Q: The target is an insect trafficking protein particle complex subunit: MSNSELLTLTYGALVSQMLRDFENVEDVNKQLERIGYNMGMRLIEDFLSRTNSPRCLDMRETADKIQLAFRMYLNVQPTISNWAASGDEFSLIFDSNPLTEFVELPQDYQQLRYSSIICGCIRGALEMVQLEVQCWFTQDQLKGDASTEIRVKFVRRLEDAVPAGED

The starting minibinder is: MTDMEYLRELYKRLRILYRSTPKGNGEKRDMVGKIIDWLEEYLAENDPEFDPDDFNFKLPPNLEEIIKEILRELLKDSPIKPLYEEV

This is the structural model for those sequences.
Amino acid sequence: MSNSELLTLTYGALVSQMLRDFENVEDVNKQLERIGYNMGMRLIEDFLSRTNSPRCLDMRETADKIQLAFRMYLNVQPTISNWAASGDEFSLIFDSNPLTEFVELPQDYQQLRYSSIICGCIRGALEMVQLEVQCWFTQDQLKGDASTEIRVKFVRRLEDAVPAGED
Amino acid sequence: MTDMEYLRELYKRLRILYRSTPKGNGEKRDMVGKIIDWLEEYLAENDPEFDPDDFNFKLPPNLEEIIKEILRELLKDSPIKPLYEEV
Repeated sequence: MSNSELLTLTYGALVSQMLRDFENVEDVNKQLERIGYNMGMRLIEDFLSRTNSPRCLDMRETADKIQLAFRMYLNVQPTISNWAASGDEFSLIFDSNPLTEFVELPQDYQQLRYSSIICGCIRGALEMVQLEVQCWFTQDQLKGDASTEIRVKFVRRLEDAVPAGED
Repeated sequence: MTDMEYLRELYKRLRILYRSTPKGNGEKRDMVGKIIDWLEEYLAENDPEFDPDDFNFKLPPNLEEIIKEILRELLKDSPIKPLYEEV
């Protein structure tokens, strides 16, 4: 069994179990994102240790690091493109969705955000290095779109708490 | 026999796979490790019988075939359909 098959089918088995356990597809969507968020918080330490990377200072560095993380952990390299003029928002474009390569979904599950674990991971990992972002899919080949695209938008930098005084 | 029992077995088999994967194969080891993390997060929250310390390492001769069969059972009646060439 290839690593891609193992990843894709194991993720599929996890989503399948959630669909059986939760009556509402939206609860599955939330659970997937939360699992990703919790994983991302742990994954960032491993990533920084193995790459000897300093904390990212801007969104250009952040995009490059996310791209490297996809190559390290999922063996895919998304294209970074579609930068907003402000430089605070960009797209990750995949030739194929790394979680869905060996699965398909019936049409009546279009409300399922199958790959939202990825968005959770990005959000959780970046939050641990004091970057709050929004992360969402704008296109997904699993749902019949021509490509798979994730949008990442900077919200704010999370600073360490600095006591201003009592109260 | 239940889907949750199969998922617990999958978790245990993946932990054996992780420990048996040579450290020189870092790409596979990293991928298996992240898959284990996914299952652990889910099982810890949603399975009151899940115990990550209930683990007995024993390397069977055909571990990857065992994992493949567990996955086949978990996906057997699922709306999520595998796309590999079984027909």

Where do they meet?

A: The binder's second helix lies across a hydrophobic face of the target's helices, edged by charged residues. Its first and third helices add contacts, and its tail follows a target loop around Phe102. All structures and outcomes here are computed predictions, with no measurements behind them.

Q: Each trial modifies the best design so far, the parent. Binder Glu27 grazes target Asn3 and Asn75. Verdict on Glu27 to Lys?

A: Predicted neutral, so the parent stays. Lysine hydrogen-bonds to target Asn75, apparently adding little at this edge.

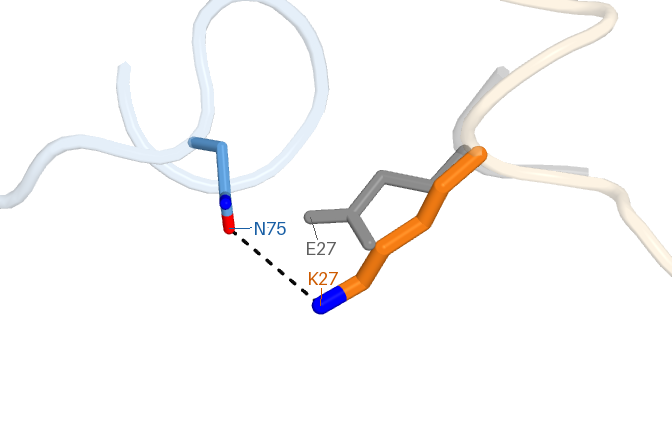
Glu27 to Lys beside target Asn75, with the old side chain gray, the new orange and target residues blue. Dashes in these pictures mark polar contacts in a single prediction; the description keeps to bonds found in a majority of the models.

Q: Tail residue Pro82 brushes target Leu9, Phe102 and Val103. Is the Pro82 to Gly variant a poorer binder?

A: No, it is predicted to be far better, and becomes the parent. Glycine only skims Phe102, but binder Pro79, Lys81 and Leu83 gain packing while some other contacts go. Flexibility may let the tail settle better.

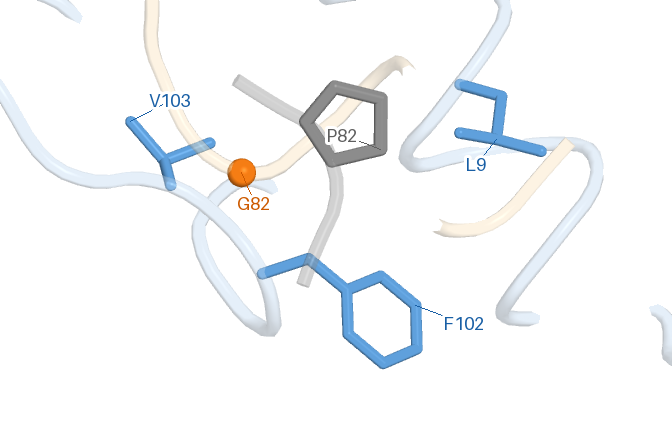
Pro82 to Gly with target Leu9, Phe102 and Val103.

Q: Second-helix Lys34 rests against target Leu43 and Tyr73; tail Glu86 touches target Phe102 near Glu5. How would binding shift with Lys34 to Phe and Glu86 to Arg?

A: It is predicted to strengthen greatly, and both carry forward. Phenylalanine nestles among target Met39, Leu43, Leu74 and Cys121, while arginine replaces repulsion from Glu5 with a salt bridge. Either or both could explain the gain.

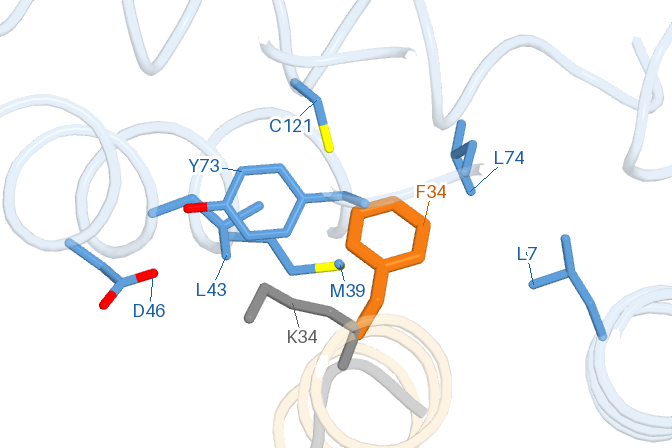
Lys34 to Phe among target Met39, Leu43, Tyr73, Leu74 and Cys121.

Q: Binder Glu27 now hydrogen-bonds to target Asn75, and tail Leu83 contacts target Leu9, Gly12 and Val103. Would Glu27 to Pro with Leu83 to Arg be an upgrade?

A: No, a large predicted downgrade, and neither is kept. Proline loses the hydrogen bond; arginine bonds through its backbone to target Phe102 but loses leucine's packing. Lost hydrophobic contact, proline's constraint on the helix, or both may be responsible.

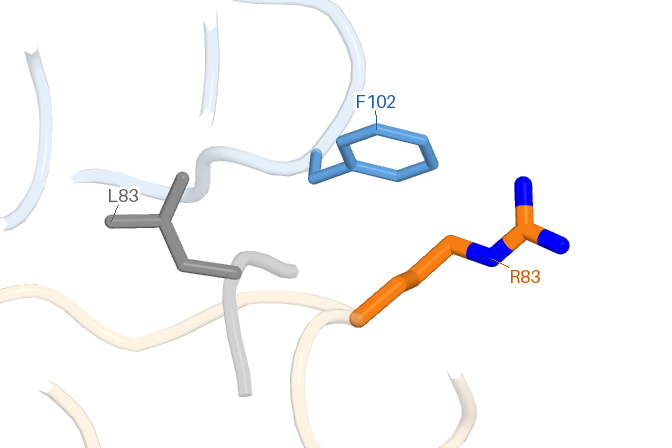
Leu83 to Arg near target Phe102, with the old binder laid onto the new pose.

Q: The binder's Ile35, in the second helix, meets target Leu6, Leu7 and Thr10. Verdict on Ile35 to Met?

A: Beneficial in the prediction, making this the parent. Methionine touches the same residues, so those contacts don't explain it. Removing isoleucine's branch near the backbone may help the helix settle.

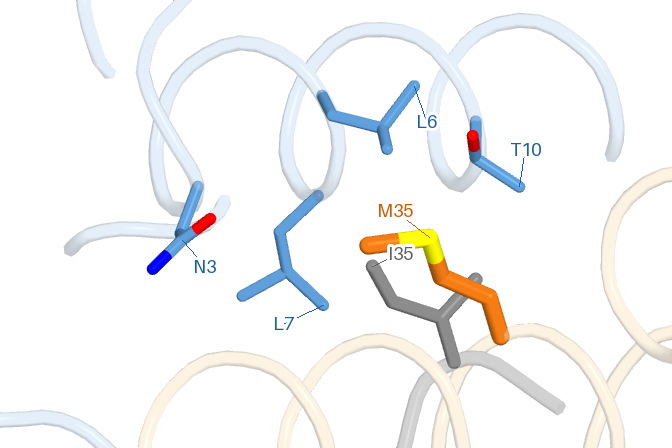
Ile35 to Met with target Leu6, Leu7 and Thr10.

Q: Binder Met31 touches target Asn3, Leu7 and Leu74; binder Trp38 sits among target Leu7, Tyr11, Leu14, Met39, Leu99 and Ile117. Does Met31 to Ala with Trp38 to Phe make a poorer binder?

A: No, an equivalent one as modelled, and the parent stands. Alanine makes little contact, while phenylalanine keeps most of tryptophan's partners, trading target Leu99 for Thr10. Some bulk appears dispensable here.

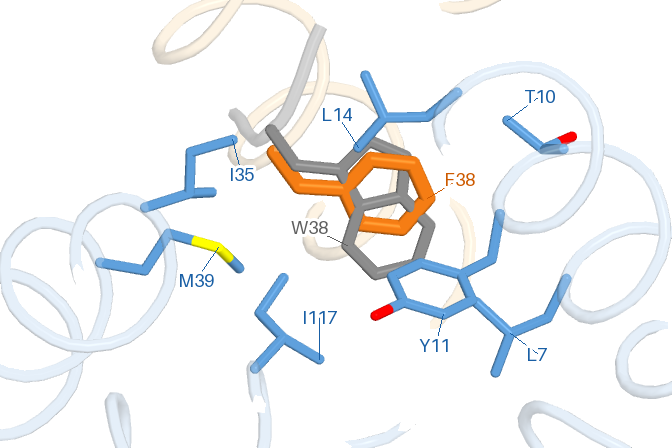
Trp38 to Phe among target Leu7, Thr10, Tyr11, Leu14, Met39 and Ile117.

Q: Tail Lys81 lies against target Glu104, their backbones hydrogen-bonded. How would binding shift with Lys81 to Gln?

A: No shift is expected, so lysine stays. Glutamine keeps both interactions, as might be expected when the backbone supplies the bond.

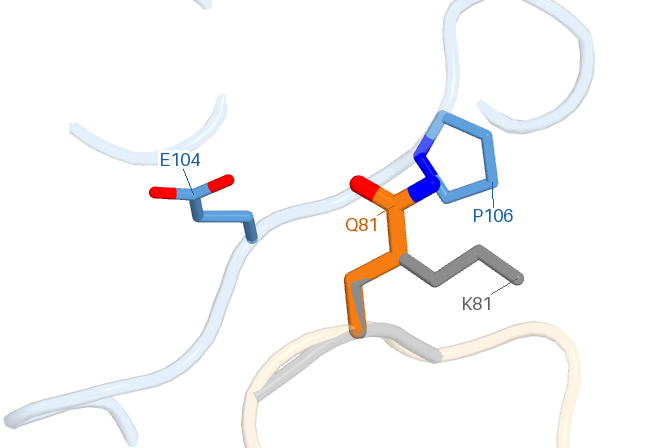
Lys81 to Gln beside target Glu104 and Pro106.

Q: Suppose Trp38 to Phe comes alone, in that hydrophobic pocket around target Tyr11. Would that be an upgrade?

A: No, more of a wash by prediction, and tryptophan remains. Phenylalanine loses target Leu7 and Leu99, gains Thr10 and keeps the rest. The smaller ring seems sufficient.

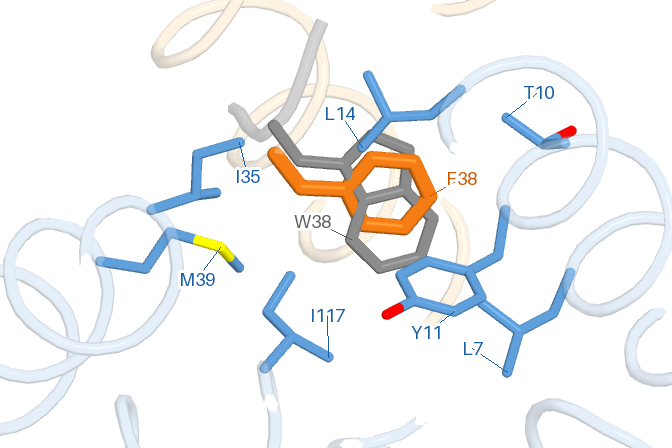
Trp38 to Phe alone, with target Thr10, Tyr11, Leu14, Met39 and Ile117.

Q: Tail Ile80 tucks against target Val15, Leu19 and Tyr114. Verdict on Ile80 to Leu?

A: Computed as neutral, and not kept. Leucine holds those contacts and adds target Val103, suggesting this patch accepts either hydrophobic shape.

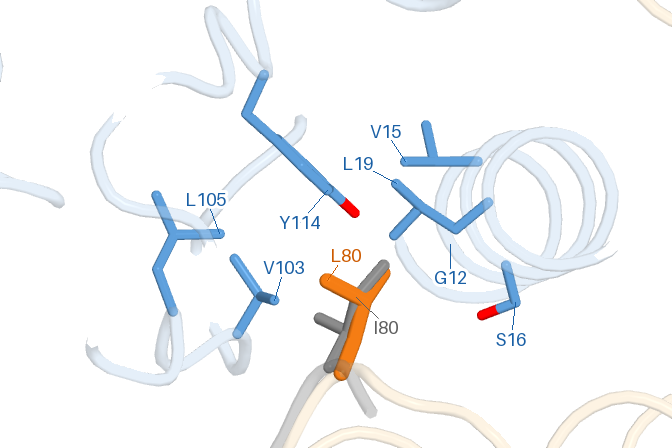
Ile80 to Leu among target Val15, Leu19, Val103 and Tyr114.

Q: Binder Met31 still meets target Asn3, Leu7 and Leu74, and binder Phe34 meets target Met39, Leu43, Tyr73 and Leu74. Is Met31 to Phe with Phe34 to Leu poorer than the parent?

A: No, predicted binding is equivalent, so neither carries forward. The new ring also reaches target Ser4 and Asn75, while leucine trades target Met39 for Leu7. Both pairs probably cover the patch comparably.

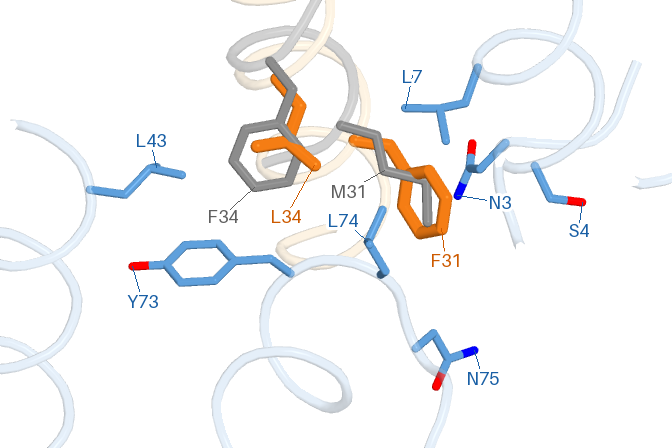
Met31 to Phe and Phe34 to Leu with target Asn3, Leu7, Leu43, Tyr73 and Leu74.

Q: First-helix Met4 scarcely reaches target Gln17 and Asp21. How would binding respond to Met4 to Glu?

A: It is expected to hold steady, leaving the parent unchanged. Glutamate sits near the like-charged Asp21, perhaps too peripherally to matter.

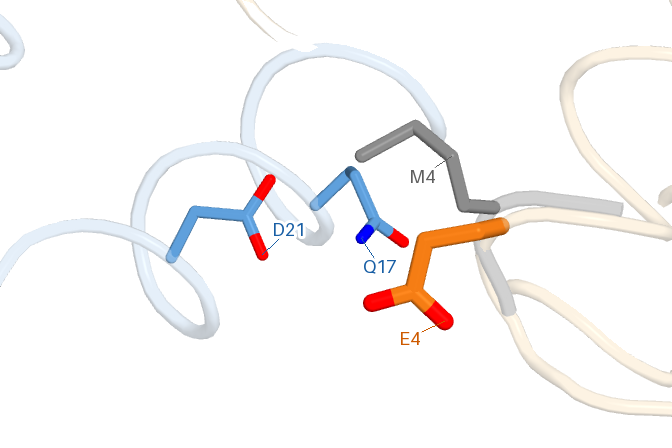
Met4 to Glu near target Gln17 and Asp21.

Q: Binder Glu45 hydrogen-bonds to target Gln31 and forms a salt bridge with Arg34. Would Glu45 to Tyr be an upgrade?

A: No, a predicted wash, so glutamate stays. Tyrosine leans on both residues, and binder Glu41 picks up the bridge to Arg34, which may compensate.

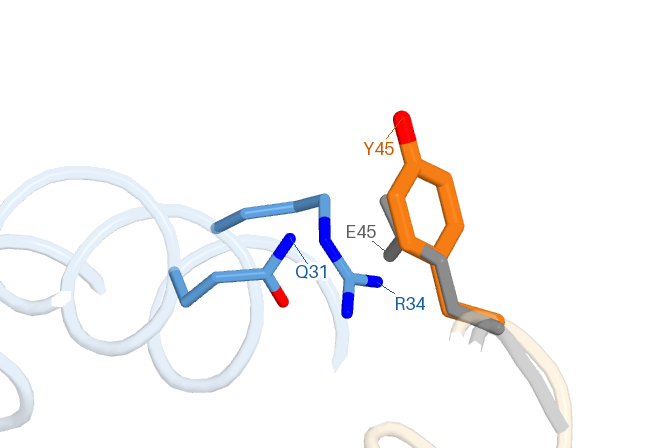
Glu45 to Tyr beside target Gln31 and Arg34.

Q: Binder Lys28 touches target Asn3, and third-helix Leu75 rests on target Ala13. Verdict on Lys28 to His with Leu75 to Lys?

A: Strongly detrimental as modelled, and both are dropped. Histidine keeps its contact and adds a hydrogen bond, but Lys75 finds no stable partner, and binder Arg86 loses its salt bridge. Charge at a hydrophobic patch is a plausible cause, though neither substitution is tested alone.

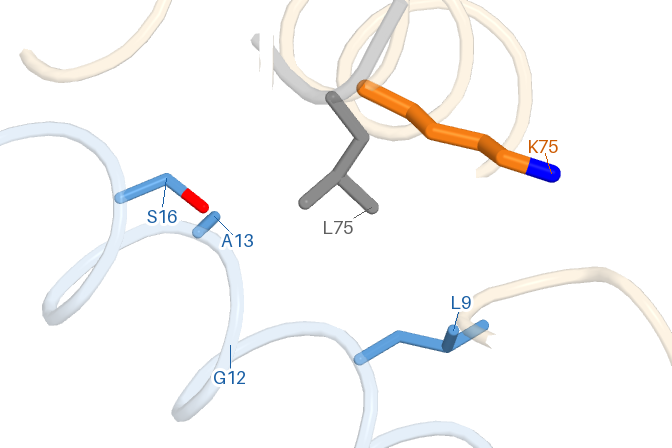
Leu75 to Lys with target Leu9, Gly12, Ala13 and Ser16.

Q: Binder Met35 contacts target Leu6, Leu7 and Thr10, while binder Asn46 grazes target Phe22 and Gln31. Does Met35 to Ser with Asn46 to Thr give a poorer binder?

A: No, a comparable one by prediction, and the parent is retained. Serine touches and hydrogen-bonds to target Thr10; the new threonine makes no lasting contact. That bond may offset lost packing, and serine, like methionine, is unbranched.

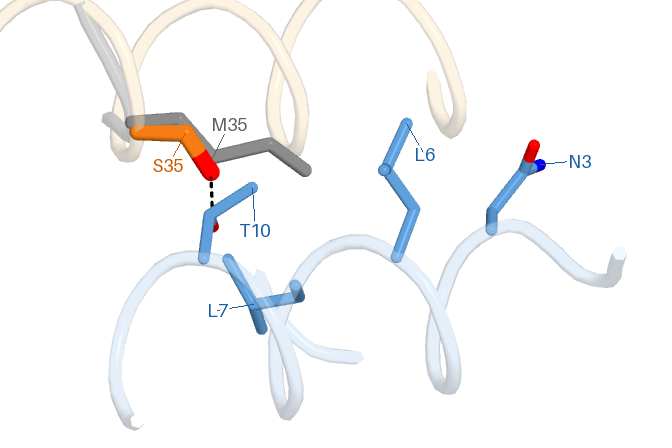
Met35 to Ser with target Leu6, Leu7 and Thr10.

Q: Second-helix Tyr42 sits among target Leu14, Met18, Phe22, Gln31 and Ile35, hydrogen-bonding to Asp21. How would binding shift with Tyr42 to Glu?

A: It is predicted to weaken sharply, so tyrosine stays. The variant cannot be placed reliably, leaving its contacts unknown. Losing the ring and bringing negative charge into a hydrophobic site beside Asp21 probably both hurt.

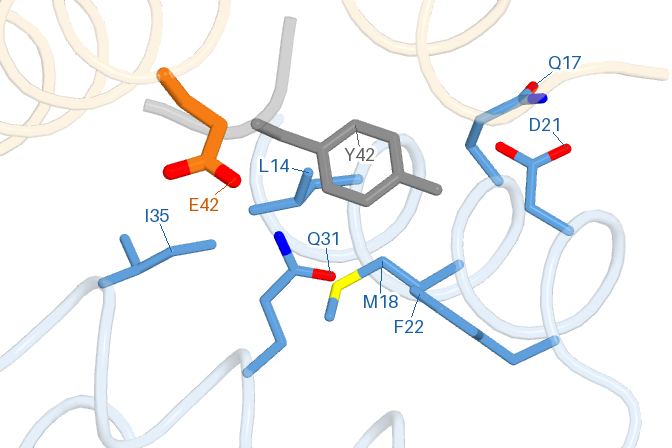
Tyr42 to Glu, laid onto the parent's pose, near target Leu14, Met18, Asp21, Phe22 and Ile35.

Q: Which design ranks best overall?

A: The one combining Lys34 to Phe, Ile35 to Met, Pro82 to Gly and Glu86 to Arg. It has a confidently modelled interface and is predicted to bind far better than the start: MTDMEYLRELYKRLRILYRSTPKGNGEKRDMVGFMIDWLEEYLAENDPEFDPDDFNFKLPPNLEEIIKEILRELLKDSPIKGLYERV

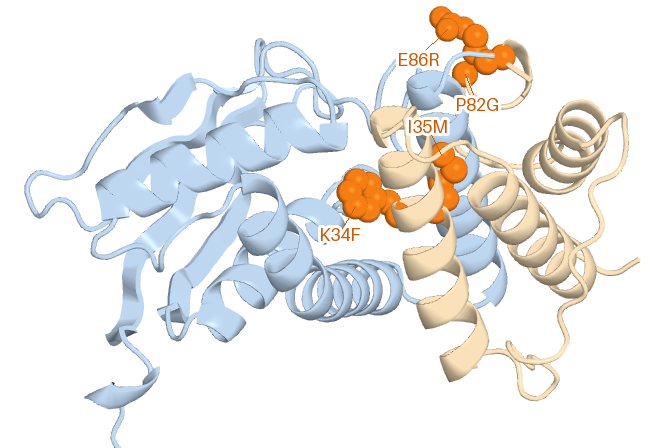
The final complex, with the target pale blue, the binder pale orange and side chains that differ from the start as orange spheres.

Q: What does this target want from a binder?

A: The predictions favor a second helix with a hydrophobic face: tyrosine at binder position 42, either tryptophan or phenylalanine at 38, and a nonpolar residue at 34. At 35, methionine outranks isoleucine, though bulk seems optional.

In the tail, they favor glycine at 82, hydrophobic side chains at 80 and 83, backbone pairing at 81, and arginine at 86 facing target Glu5. Leucine suits 75 in the third helix. The evidence for 34, 75, 83 and 86 comes only from paired substitutions.

They argue against putting charge at 42, and probably at 75 and 83. Positions 4, 27 and 45 tolerate the single substitutions tried, and an extra contact there need not improve predicted binding.